Side-chain swaps in an antibody against a Frankia carrier domain

The target was a carrier domain-containing protein from unclassified Frankia: MRSVVREIARIELDGIDRTTTFTDLDLDSLTVVEIATAVEERLGSRMPADVLTDLATIGELESAVRRMAGGPDAVTSPAT

The starting antibody Fv, numbered sequentially along its heavy (HC) and light (LC) chains, was: VH: QVQLVQSGAEVKKPGSSVKVSCKASGGTLRNYDISWVRQAPGQGLEWMGGIRRKHDRTNYAQKFQGRVTITADESSAYMELSSLRSEDTAVYYCATLEKSGLPTFMAYWGQGTLVTVSS VL: DIQMTQSPSTLSASVGDRVTITCRASQNIYAFLAWYQQKPGKAPNLLIYKASTLQTGVPSRFSGSGSGTEFTLTISSLQPDDLATYYCQQSLRGHTFGQGTKVEVK

Computed backbone of the complex, before any changes:
């Protein structure tokens, strides 16, 4: 994820808080979609359109990418 | 929730400029992105541009690039349209986006400001 | 630029009718779509965002569906208070509104 953001948005994420919004980074919806699409290609996995549209922060993007990296049906962590 | 109050109606001559203000009542606009939308009589809604408040970064619709300037301070946003023509006669709205980030939607709207451009 | 086309431009319906308004985007906008209601002399009101999420305080007879390029606003049982013009709006790349759909009572 971090390398994709650097390549597409020209932003270094080192030391950036998870609560940082895309607006804080001057990113628009199109740029975030481009980042997500590049991540999808690298992982061979698709982010649901409703998840993509609902992203607002770097932390949310990172969490969504981690779910994709767990595969098509990622093993559910114990939620109890 | 934010309530937006806009400046009053204006009558302008062709070639002049108009500056419309938009103020938050009971709060600040610091955490809101602000968009400006106009509506000519009997016509649809047309986005003109907006300002992202954390960096005061502006984005303008290509149709208005070069004629529109959007600015803001702590509690108010402003839209200035120059080189006015009769087809610029419209109601001008400001609107806030409820959340910074994606996606962005215009949750709270001002009451509108009629600008009439006539000879 | 992303163009938004609404149909129909005008719709006449009776109180109690099911009303459907369609919005088409010129390219994939995922779910970056909102619906607004505007009554004469008033500012628009947000009804639906993210294609299908109802704004707080909006009656449940309103619903939105679709993704990609085709989107639908549905009013399950038209009420007198719903007589208005409806606009779709994309927010993927800047903002673009559809031309509007005026809903009238027979």
């Amino acid at each position: 994820m971090r390398s994709v953001v650097r390549e597409i948005a020209r932003i270094e994420l080192d030391g950036i808080d998870r609560t940082t919004t895309f607006t804080d980074l001057d990113l628009d919806s199109l740029t975030v979609v481009e980042i997500a699409t590049a991540v999808e290609e690298r992982l061979g996995s698709r982010m649901p359109a409703d998840v993509l549209t609902d992203l607002a922060t770097i932390g949310e993007l990172e969490s969504a990418v981690r779910r994709m990296a767990g595969g098509p049906d990622a093993v559910t962590s114990p939620a109890t | 929730q934010v309530q937006l109050v806009q400046s009053g109606a204006e009558v302008k001559k062709p070639g002049s400029s108009v500056k419309v203000s938009c103020k938050a009542s009971g709060g600040t606009l610091r955490n809101y992105d602000i968009s400006w939308v106009r509506q000519a009589p009997g016509q649809g809604l047309e986005w003109m541009g907006g300002i992202r408040r954390k960096h005061d970064r502006t984005n303008y619709a290509q149709k208005f690039q070069g004629r529109v300037t959007i600015t803001a301070d702590e509690s108010s946003a402003y839209m200035e349209l120059s080189s006015l023509r009769s087809e610029d006669t419209a109601v001008y709205y400001c609107a806030t986006l409820e959340k910074s980030g994606l996606p962005t939607f215009m949750a709270y709207w001002g009451q509108g400001t009629l600008v009439t451009v006539s000879s | 630029d992303i163009q938004m086309t609404q149909s129909p431009s005008t719709l006449s319906a009776s109180v109690g009718d099911r009303v459907t308004i369609t919005c088409r985007a010129s390219q994939n906008i995922y779910a970056f779509l909102a619906w607004y209601q505007q009554k004469p002399g008033k500012a628009p009101n947000l009804l639906i965002y993210k294609a299908s999420t109802l704004q707080t305080g909006v009656p449940s007879r309103f619903s939105g569906s679709g993704s990609g390029t085709e989107f639908t606003l549905t009013i399950s049982s038209l009420q007198p208070d719903d007589l208005a013009t409806y606009y779709c709006q994309q927010s993927l790349r800047g903002h673009t509104f559809g031309q509007g759909t005026k809903v009238e009572v027979k």

Every structure and outcome here came from a model's prediction, not from an experiment.

The first candidate swapped LC Leu92 to Phe. The leucine lay against the target's Ser29 and Val33 and shared a backbone hydrogen bond with its Leu30. Predicted binding was far weaker, with no reliable pose. The ring may have been too bulky for this helical patch.

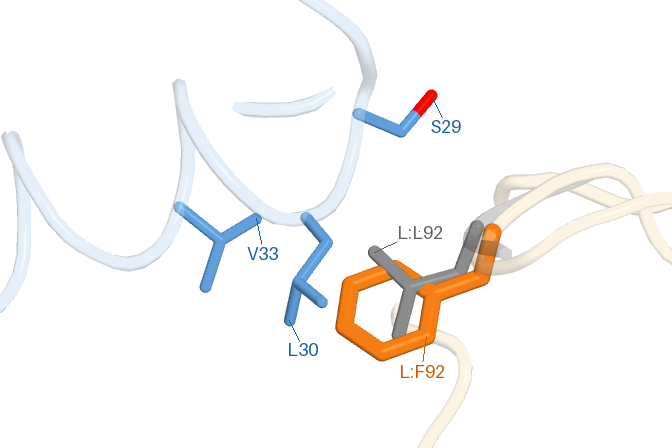
LC Leu92 to Phe beside target Ser29, Leu30 and Val33, with the old side chain gray, the new one orange and the target's residues blue. Here and below, any dashes link polar atoms that lie close in one sampled model; only those that persist from model to model count as bonds in the text.

The next candidate paired LC Phe32 to Ile with LC Lys50 to His. On the target, the phenylalanine covered Ser29, Val33 and Thr53, while the lysine touched Thr53 and formed a salt bridge with Asp54. Computed binding went down sharply, and the antibody could not be placed with confidence. Losing the ring, the charge or both could explain it.

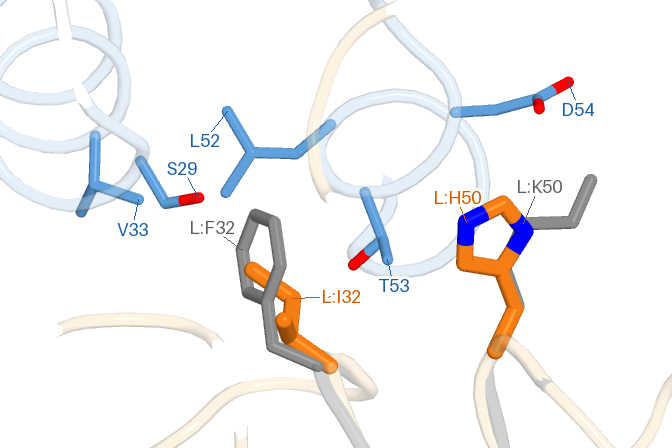
LC Phe32 to Ile and LC Lys50 to His, with target Ser29, Val33, Thr53 and Asp54.

Three swaps came together: HC Lys99 to His, HC Pro103 to Ile and LC Arg93 to Gly. The lysine had no lasting contact, the proline grazed target Thr53, and the arginine rested on target Leu30. Predicted affinity rose greatly, making this candidate the template, the design on which further swaps were made. HC Ile103 packed against target Thr53, while the other two new residues made no stable contact. Neighboring HC Leu102 gained packing with target Leu52 and hydrogen bonds from its backbone to target Ser29 and Thr53, although HC Arg52 lost a hydrogen bond and LC Ala31 some packing. The CDR-H3 loop may have seated better, but no single swap could take the credit.

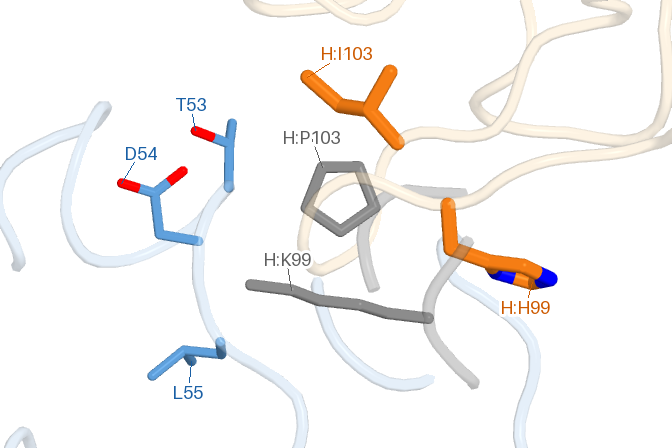
HC Pro103 to Ile and HC Lys99 to His, with target Thr53, Asp54 and Leu55.

HC Arg57 to Lys was then combined with HC Leu102 to Pro. The arginine formed a salt bridge with target Asp26. The leucine nestled among target Phe22, Ser29, Val32 and Leu52, with backbone hydrogen bonds to target Ser29, Thr53 and Leu55. This candidate was a poorer predicted binder. The lysine touched Asp26 without the bridge, and the proline lost target Phe22, Leu52 and the bonds to Thr53 and Leu55. Proline's short reach and missing backbone NH plausibly contributed.

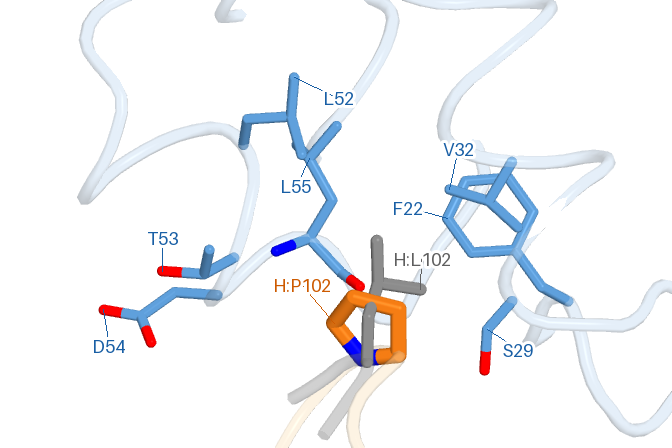
HC Leu102 to Pro, with target Phe22, Val32, Leu52 and Thr53.

Another candidate carried HC Gly101 to Asn, LC Phe32 to Arg and LC Leu92 to Val. The glycine skimmed target Thr53, Asp54 and Leu55, and the LC pair covered target Ser29, Leu30, Val33 and Thr53. Predicted affinity fell steeply. No dependable pose emerged, leaving the cause unresolved.

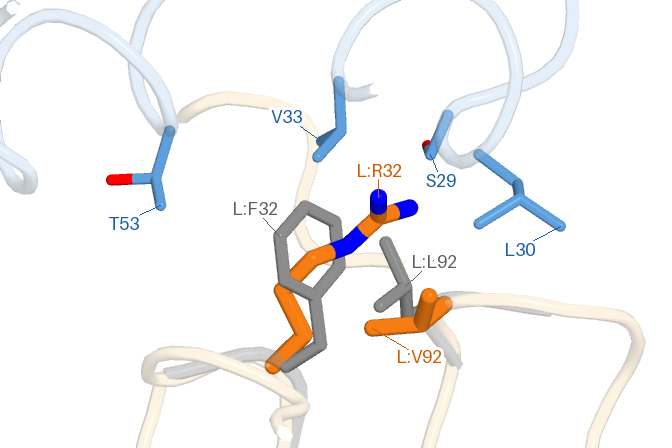
LC Phe32 to Arg and LC Leu92 to Val, with target Ser29, Leu30, Val33 and Thr53.

In CDR-H2, HC His55 to Tyr accompanied HC Arg57 to Lys. The histidine brushed target Thr23 and Asp24, and the arginine paired with target Asp26. Computed binding held about level, so the template stayed. The tyrosine only grazed Asp24, and this time the lysine kept the salt bridge, probably standing in for arginine.

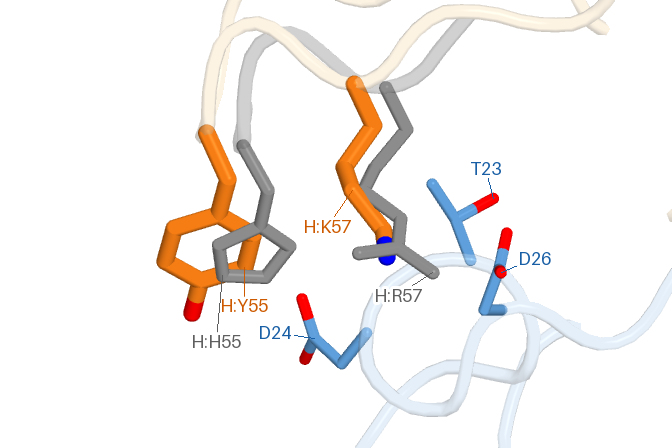
HC Arg57 to Lys and HC His55 to Tyr, with target Thr23, Asp24 and Asp26.

HC Thr104 to Tyr replaced a residue with no consistent target contact. Predicted binding was stronger, and the swap joined the template. The tyrosine lightly touched target Thr23 and Ser29. It may have filled space at the interface, though such faint contacts hardly explained the gain.

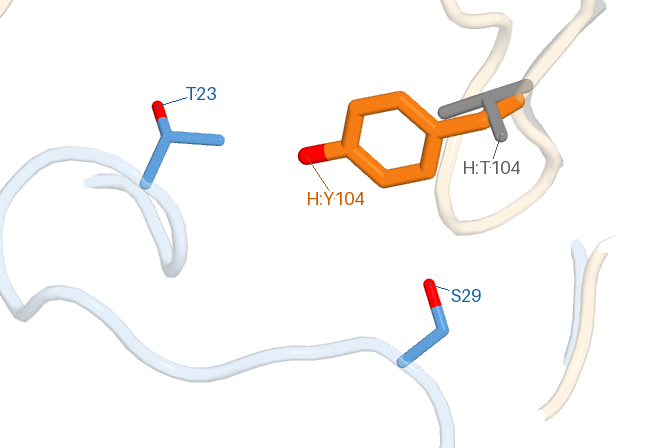
HC Thr104 to Tyr, with target Thr23 and Ser29.

Next came HC Gly101 to Val, where the glycine just reached target Thr53, Asp54 and Leu55. The result was a much poorer predicted binder. Valine pressed against target Asp54 and Ala56, but HC Leu102 lost target Phe22 and Leu52, and HC Lys54 stopped packing against target Asp24. A branched side chain probably pushed the loop out of position.

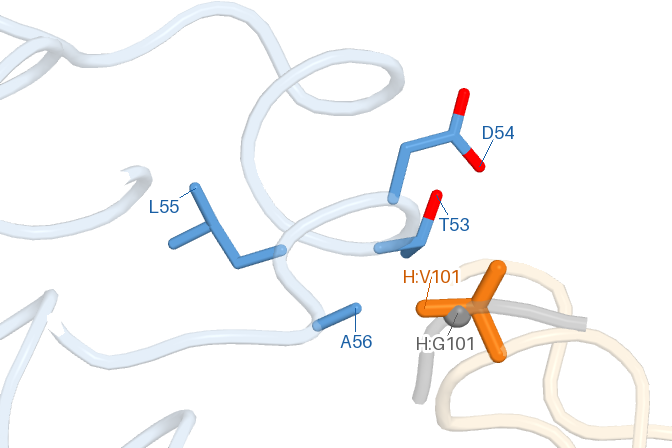
HC Gly101 to Val, with target Thr53, Asp54, Leu55 and Ala56.

LC Leu92 to Thr altered a side chain that now lay on target Leu30 and Val33. Computed binding went far down. Threonine kept Leu30 and made a backbone bond with target Ser29, but missed Val33. Elsewhere, the antibody gained contacts with target Thr23 and Leu55 and lost others with target Leu52 and Thr53. Together with the phenylalanine result, this suggested a site suited to leucine's shape as well as its hydrophobicity.

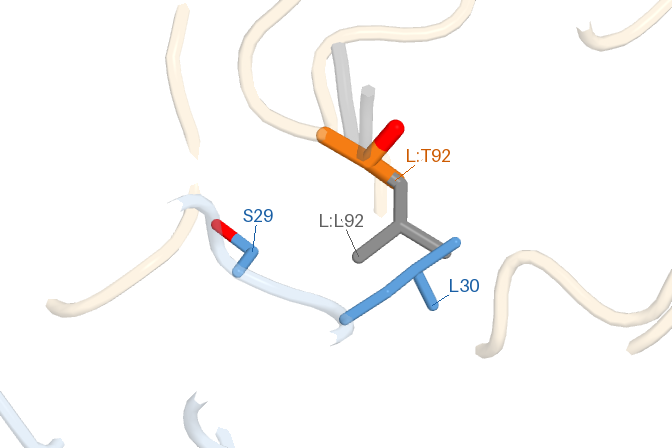
LC Leu92 to Thr, with target Ser29 and Leu30.

HC His55 to Tyr returned, alongside LC Tyr30 to Ile. In this template the histidine touched and hydrogen-bonded to target Asp26, while the LC tyrosine met target Val33 and Leu52. Predicted affinity rose, and both swaps were kept. HC Tyr55 packed against target Thr23 and Asp24 and hydrogen-bonded to the latter, while LC Ile30 retained only Val33. HC Arg57 gained a bond to the backbone of target Thr23, and HC Lys54 lost its packing with target Asp24. A ring with a hydroxyl plausibly suited this polar patch, but neither swap was tested alone.

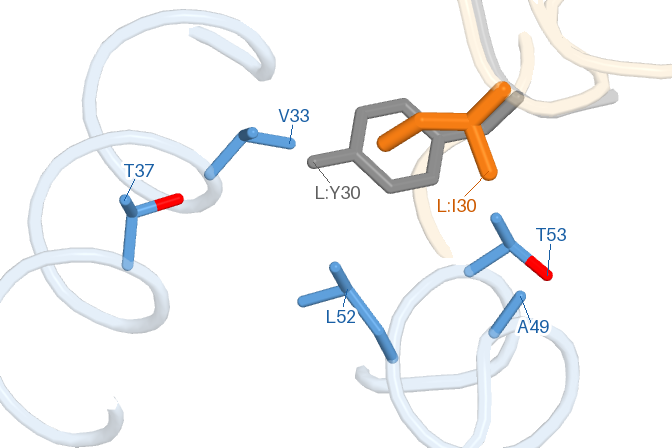
LC Tyr30 to Ile, with target Val33, Ala49 and Leu52.

HC Arg30 to Lys changed a CDR-H1 residue that had no regular partner on the target. Predicted binding was essentially unchanged, and the swap was not kept. Lysine found no partner either, which likely explained the indifference.

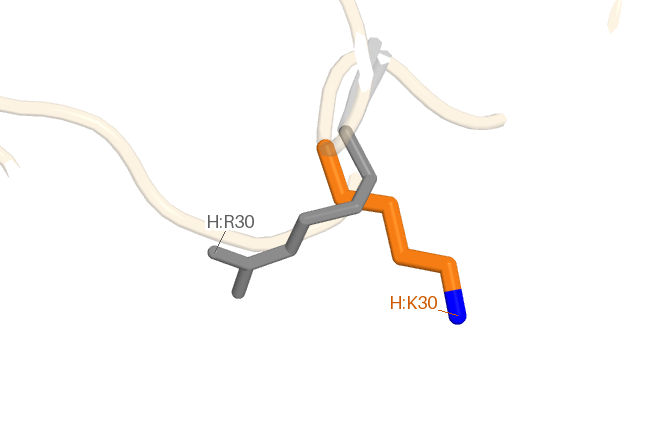
HC Arg30 to Lys, with no target residue near enough to draw.

The following candidate joined HC Tyr104 to Val with LC Leu92 to Lys. The tyrosine brushed target Thr23 and Ser29, and the leucine sat against target Leu30 and Val33. Predicted binding was much weaker. Valine only grazed Ser29, lysine scarcely met the leucine's partners, LC Ile30 lost target Val33, and the CDR-H2 contacts rearranged. A charge on that hydrophobic patch was a likely contributor.

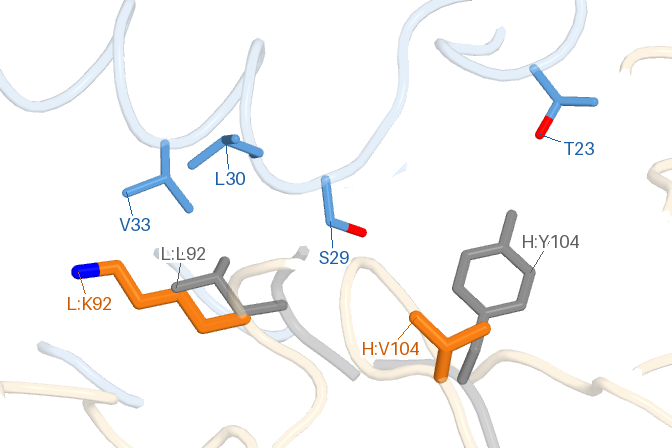
LC Leu92 to Lys and HC Tyr104 to Val, with target Thr23, Ser29, Leu30 and Val33.

HC Ser100 to Thr added a methyl group to a residue in faint contact with target Thr53. Computed binding hardly moved, and the template stood. Threonine's contact was equally faint, so the methyl apparently added little.

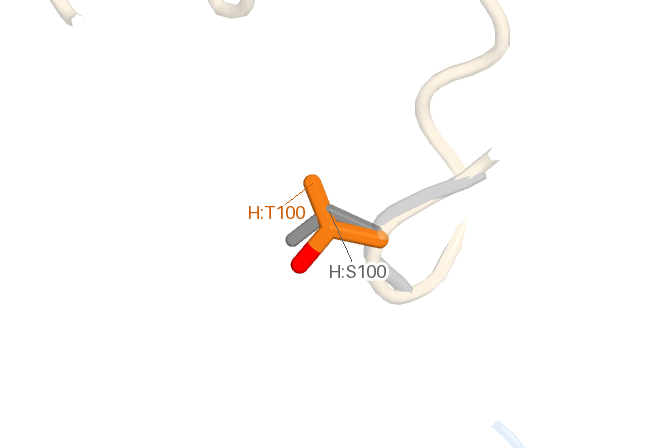
HC Ser100 to Thr, with no target residue drawn.

HC Arg52 to Asp, HC Asp56 to Gly and LC Ser91 to Asp were tried together. Only the arginine had a steady contact, a salt bridge to target Asp26. Predicted affinity stayed about the same, and none was carried forward. The bridge vanished and LC Asp91 brushed target Ser29. New backbone bonds, from HC Leu102 to target Leu55 and from LC Leu92 to target Leu30, may have offset the loss.

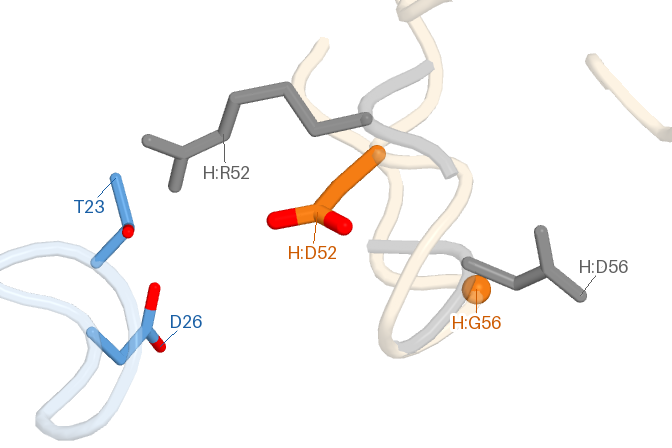
HC Arg52 to Asp and HC Asp56 to Gly, with target Thr23 and Asp26.

HC Arg57 to Tyr exchanged a residue that bridged to target Asp26 and bonded to the backbone of target Thr23. This was a comparable predicted binder, leaving the template as it was. Tyrosine lay against Asp26 and bonded to the backbone of target Asp24, while LC Leu92 gained a backbone bond with target Leu30. The positive charge here seemed replaceable.

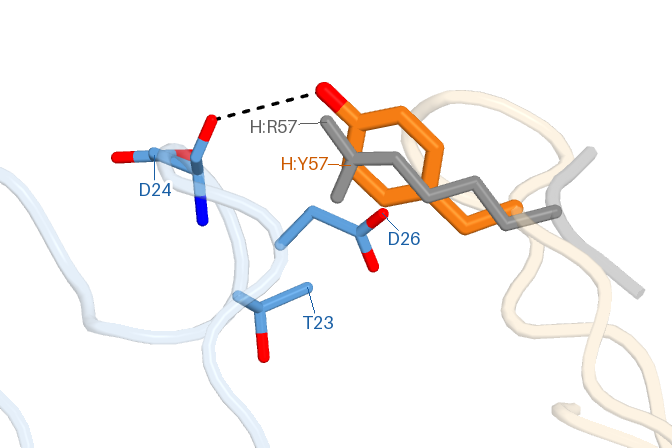
HC Arg57 to Tyr, with target Thr23, Asp24 and Asp26.

HC Leu102 to Trp changed the residue lying among target Phe22, Val32, Leu52 and Thr53. Predicted affinity fell a long way, and no trustworthy pose was found. The indole was probably too large for the space leucine occupied.

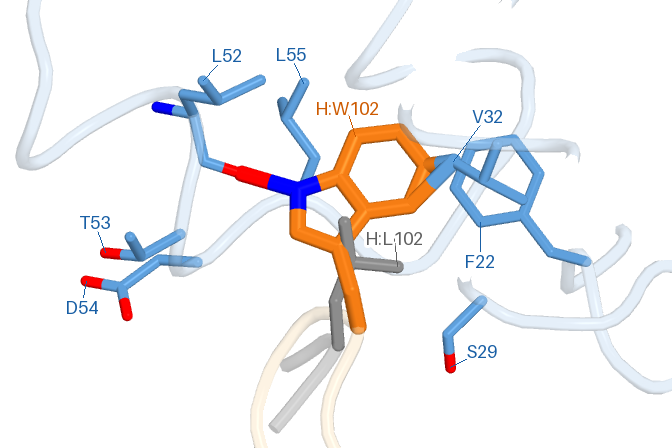
HC Leu102 to Trp, with target Phe22, Val32, Leu52 and Thr53.

A further candidate combined HC Arg52 to Tyr, HC Tyr104 to Arg and LC Leu92 to Asn. On the target, the old residues respectively paired with Asp26, skimmed Thr23 and Ser29, and covered Leu30 and Val33. Computed binding went down heavily, and the pose was uncertain. The drop matched other losses of LC Leu92, although any of the three swaps could have contributed.

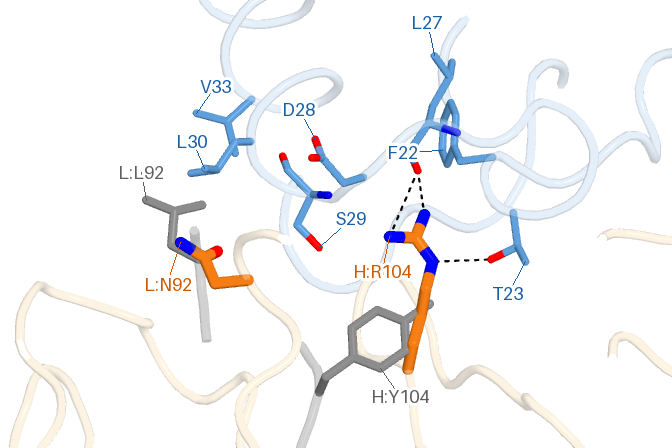
LC Leu92 to Asn and HC Tyr104 to Arg, with target Thr23, Ser29, Leu30 and Val33.

HC Tyr55 to Ala replaced the ring that rested on target Thr23 and Asp24 and hydrogen-bonded to the latter. Predicted binding was weaker. Alanine made no lasting contact, and HC Arg57 lost its bond to target Thr23, suggesting that the tyrosine both held the target and steadied its neighbor.

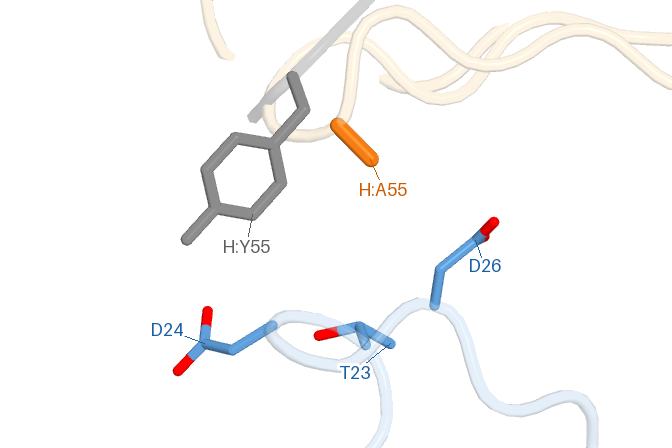
HC Tyr55 to Ala, with target Thr23, Asp24 and Asp26.

The best design was the template carrying HC Tyr55, His99, Ile103 and Tyr104 with LC Ile30 and Gly93. It was a far better predicted binder than the start, with a confidently modelled interface: VH: QVQLVQSGAEVKKPGSSVKVSCKASGGTLRNYDISWVRQAPGQGLEWMGGIRRKYDRTNYAQKFQGRVTITADESSAYMELSSLRSEDTAVYYCATLEHSGLIYFMAYWGQGTLVTVSS VL: DIQMTQSPSTLSASVGDRVTITCRASQNIIAFLAWYQQKPGKAPNLLIYKASTLQTGVPSRFSGSGSGTEFTLTISSLQPDDLATYYCQQSLGGHTFGQGTKVEVK

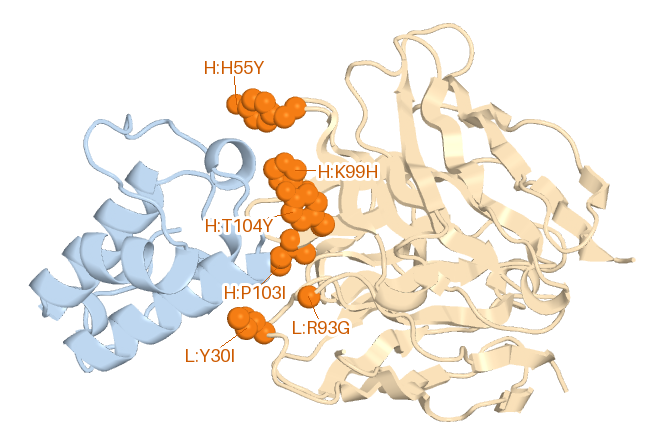
The final complex, with the target pale blue, the antibody pale orange and the side chains that differ from the start as orange spheres.

Against this target, the predictions favored two well-fitted leucines: HC Leu102 among target Phe22, Val32 and Leu52, and LC Leu92 on target Leu30 and Val33. Every candidate that replaced either had weaker predicted binding. Around them, they favored a tiny glycine at HC 101 and a tyrosine at HC 104. Hydrophobic packing from HC Ile103, LC Ile30 and LC Phe32 and a salt bridge from LC Lys50 to target Asp54 completed that face, though none was tested alone.

Near target Thr23, Asp24 and Asp26, the predictions favored a hydrogen-bonding ring at HC 55. HC Arg52, Lys54 and Arg57 supplied salt bridges, but each arginine was replaced in one candidate with little change in computed binding. The swaps to avoid were large rings at either leucine, polar or charged residues at LC 92, a branched side chain at HC 101 and, probably, proline at HC 102.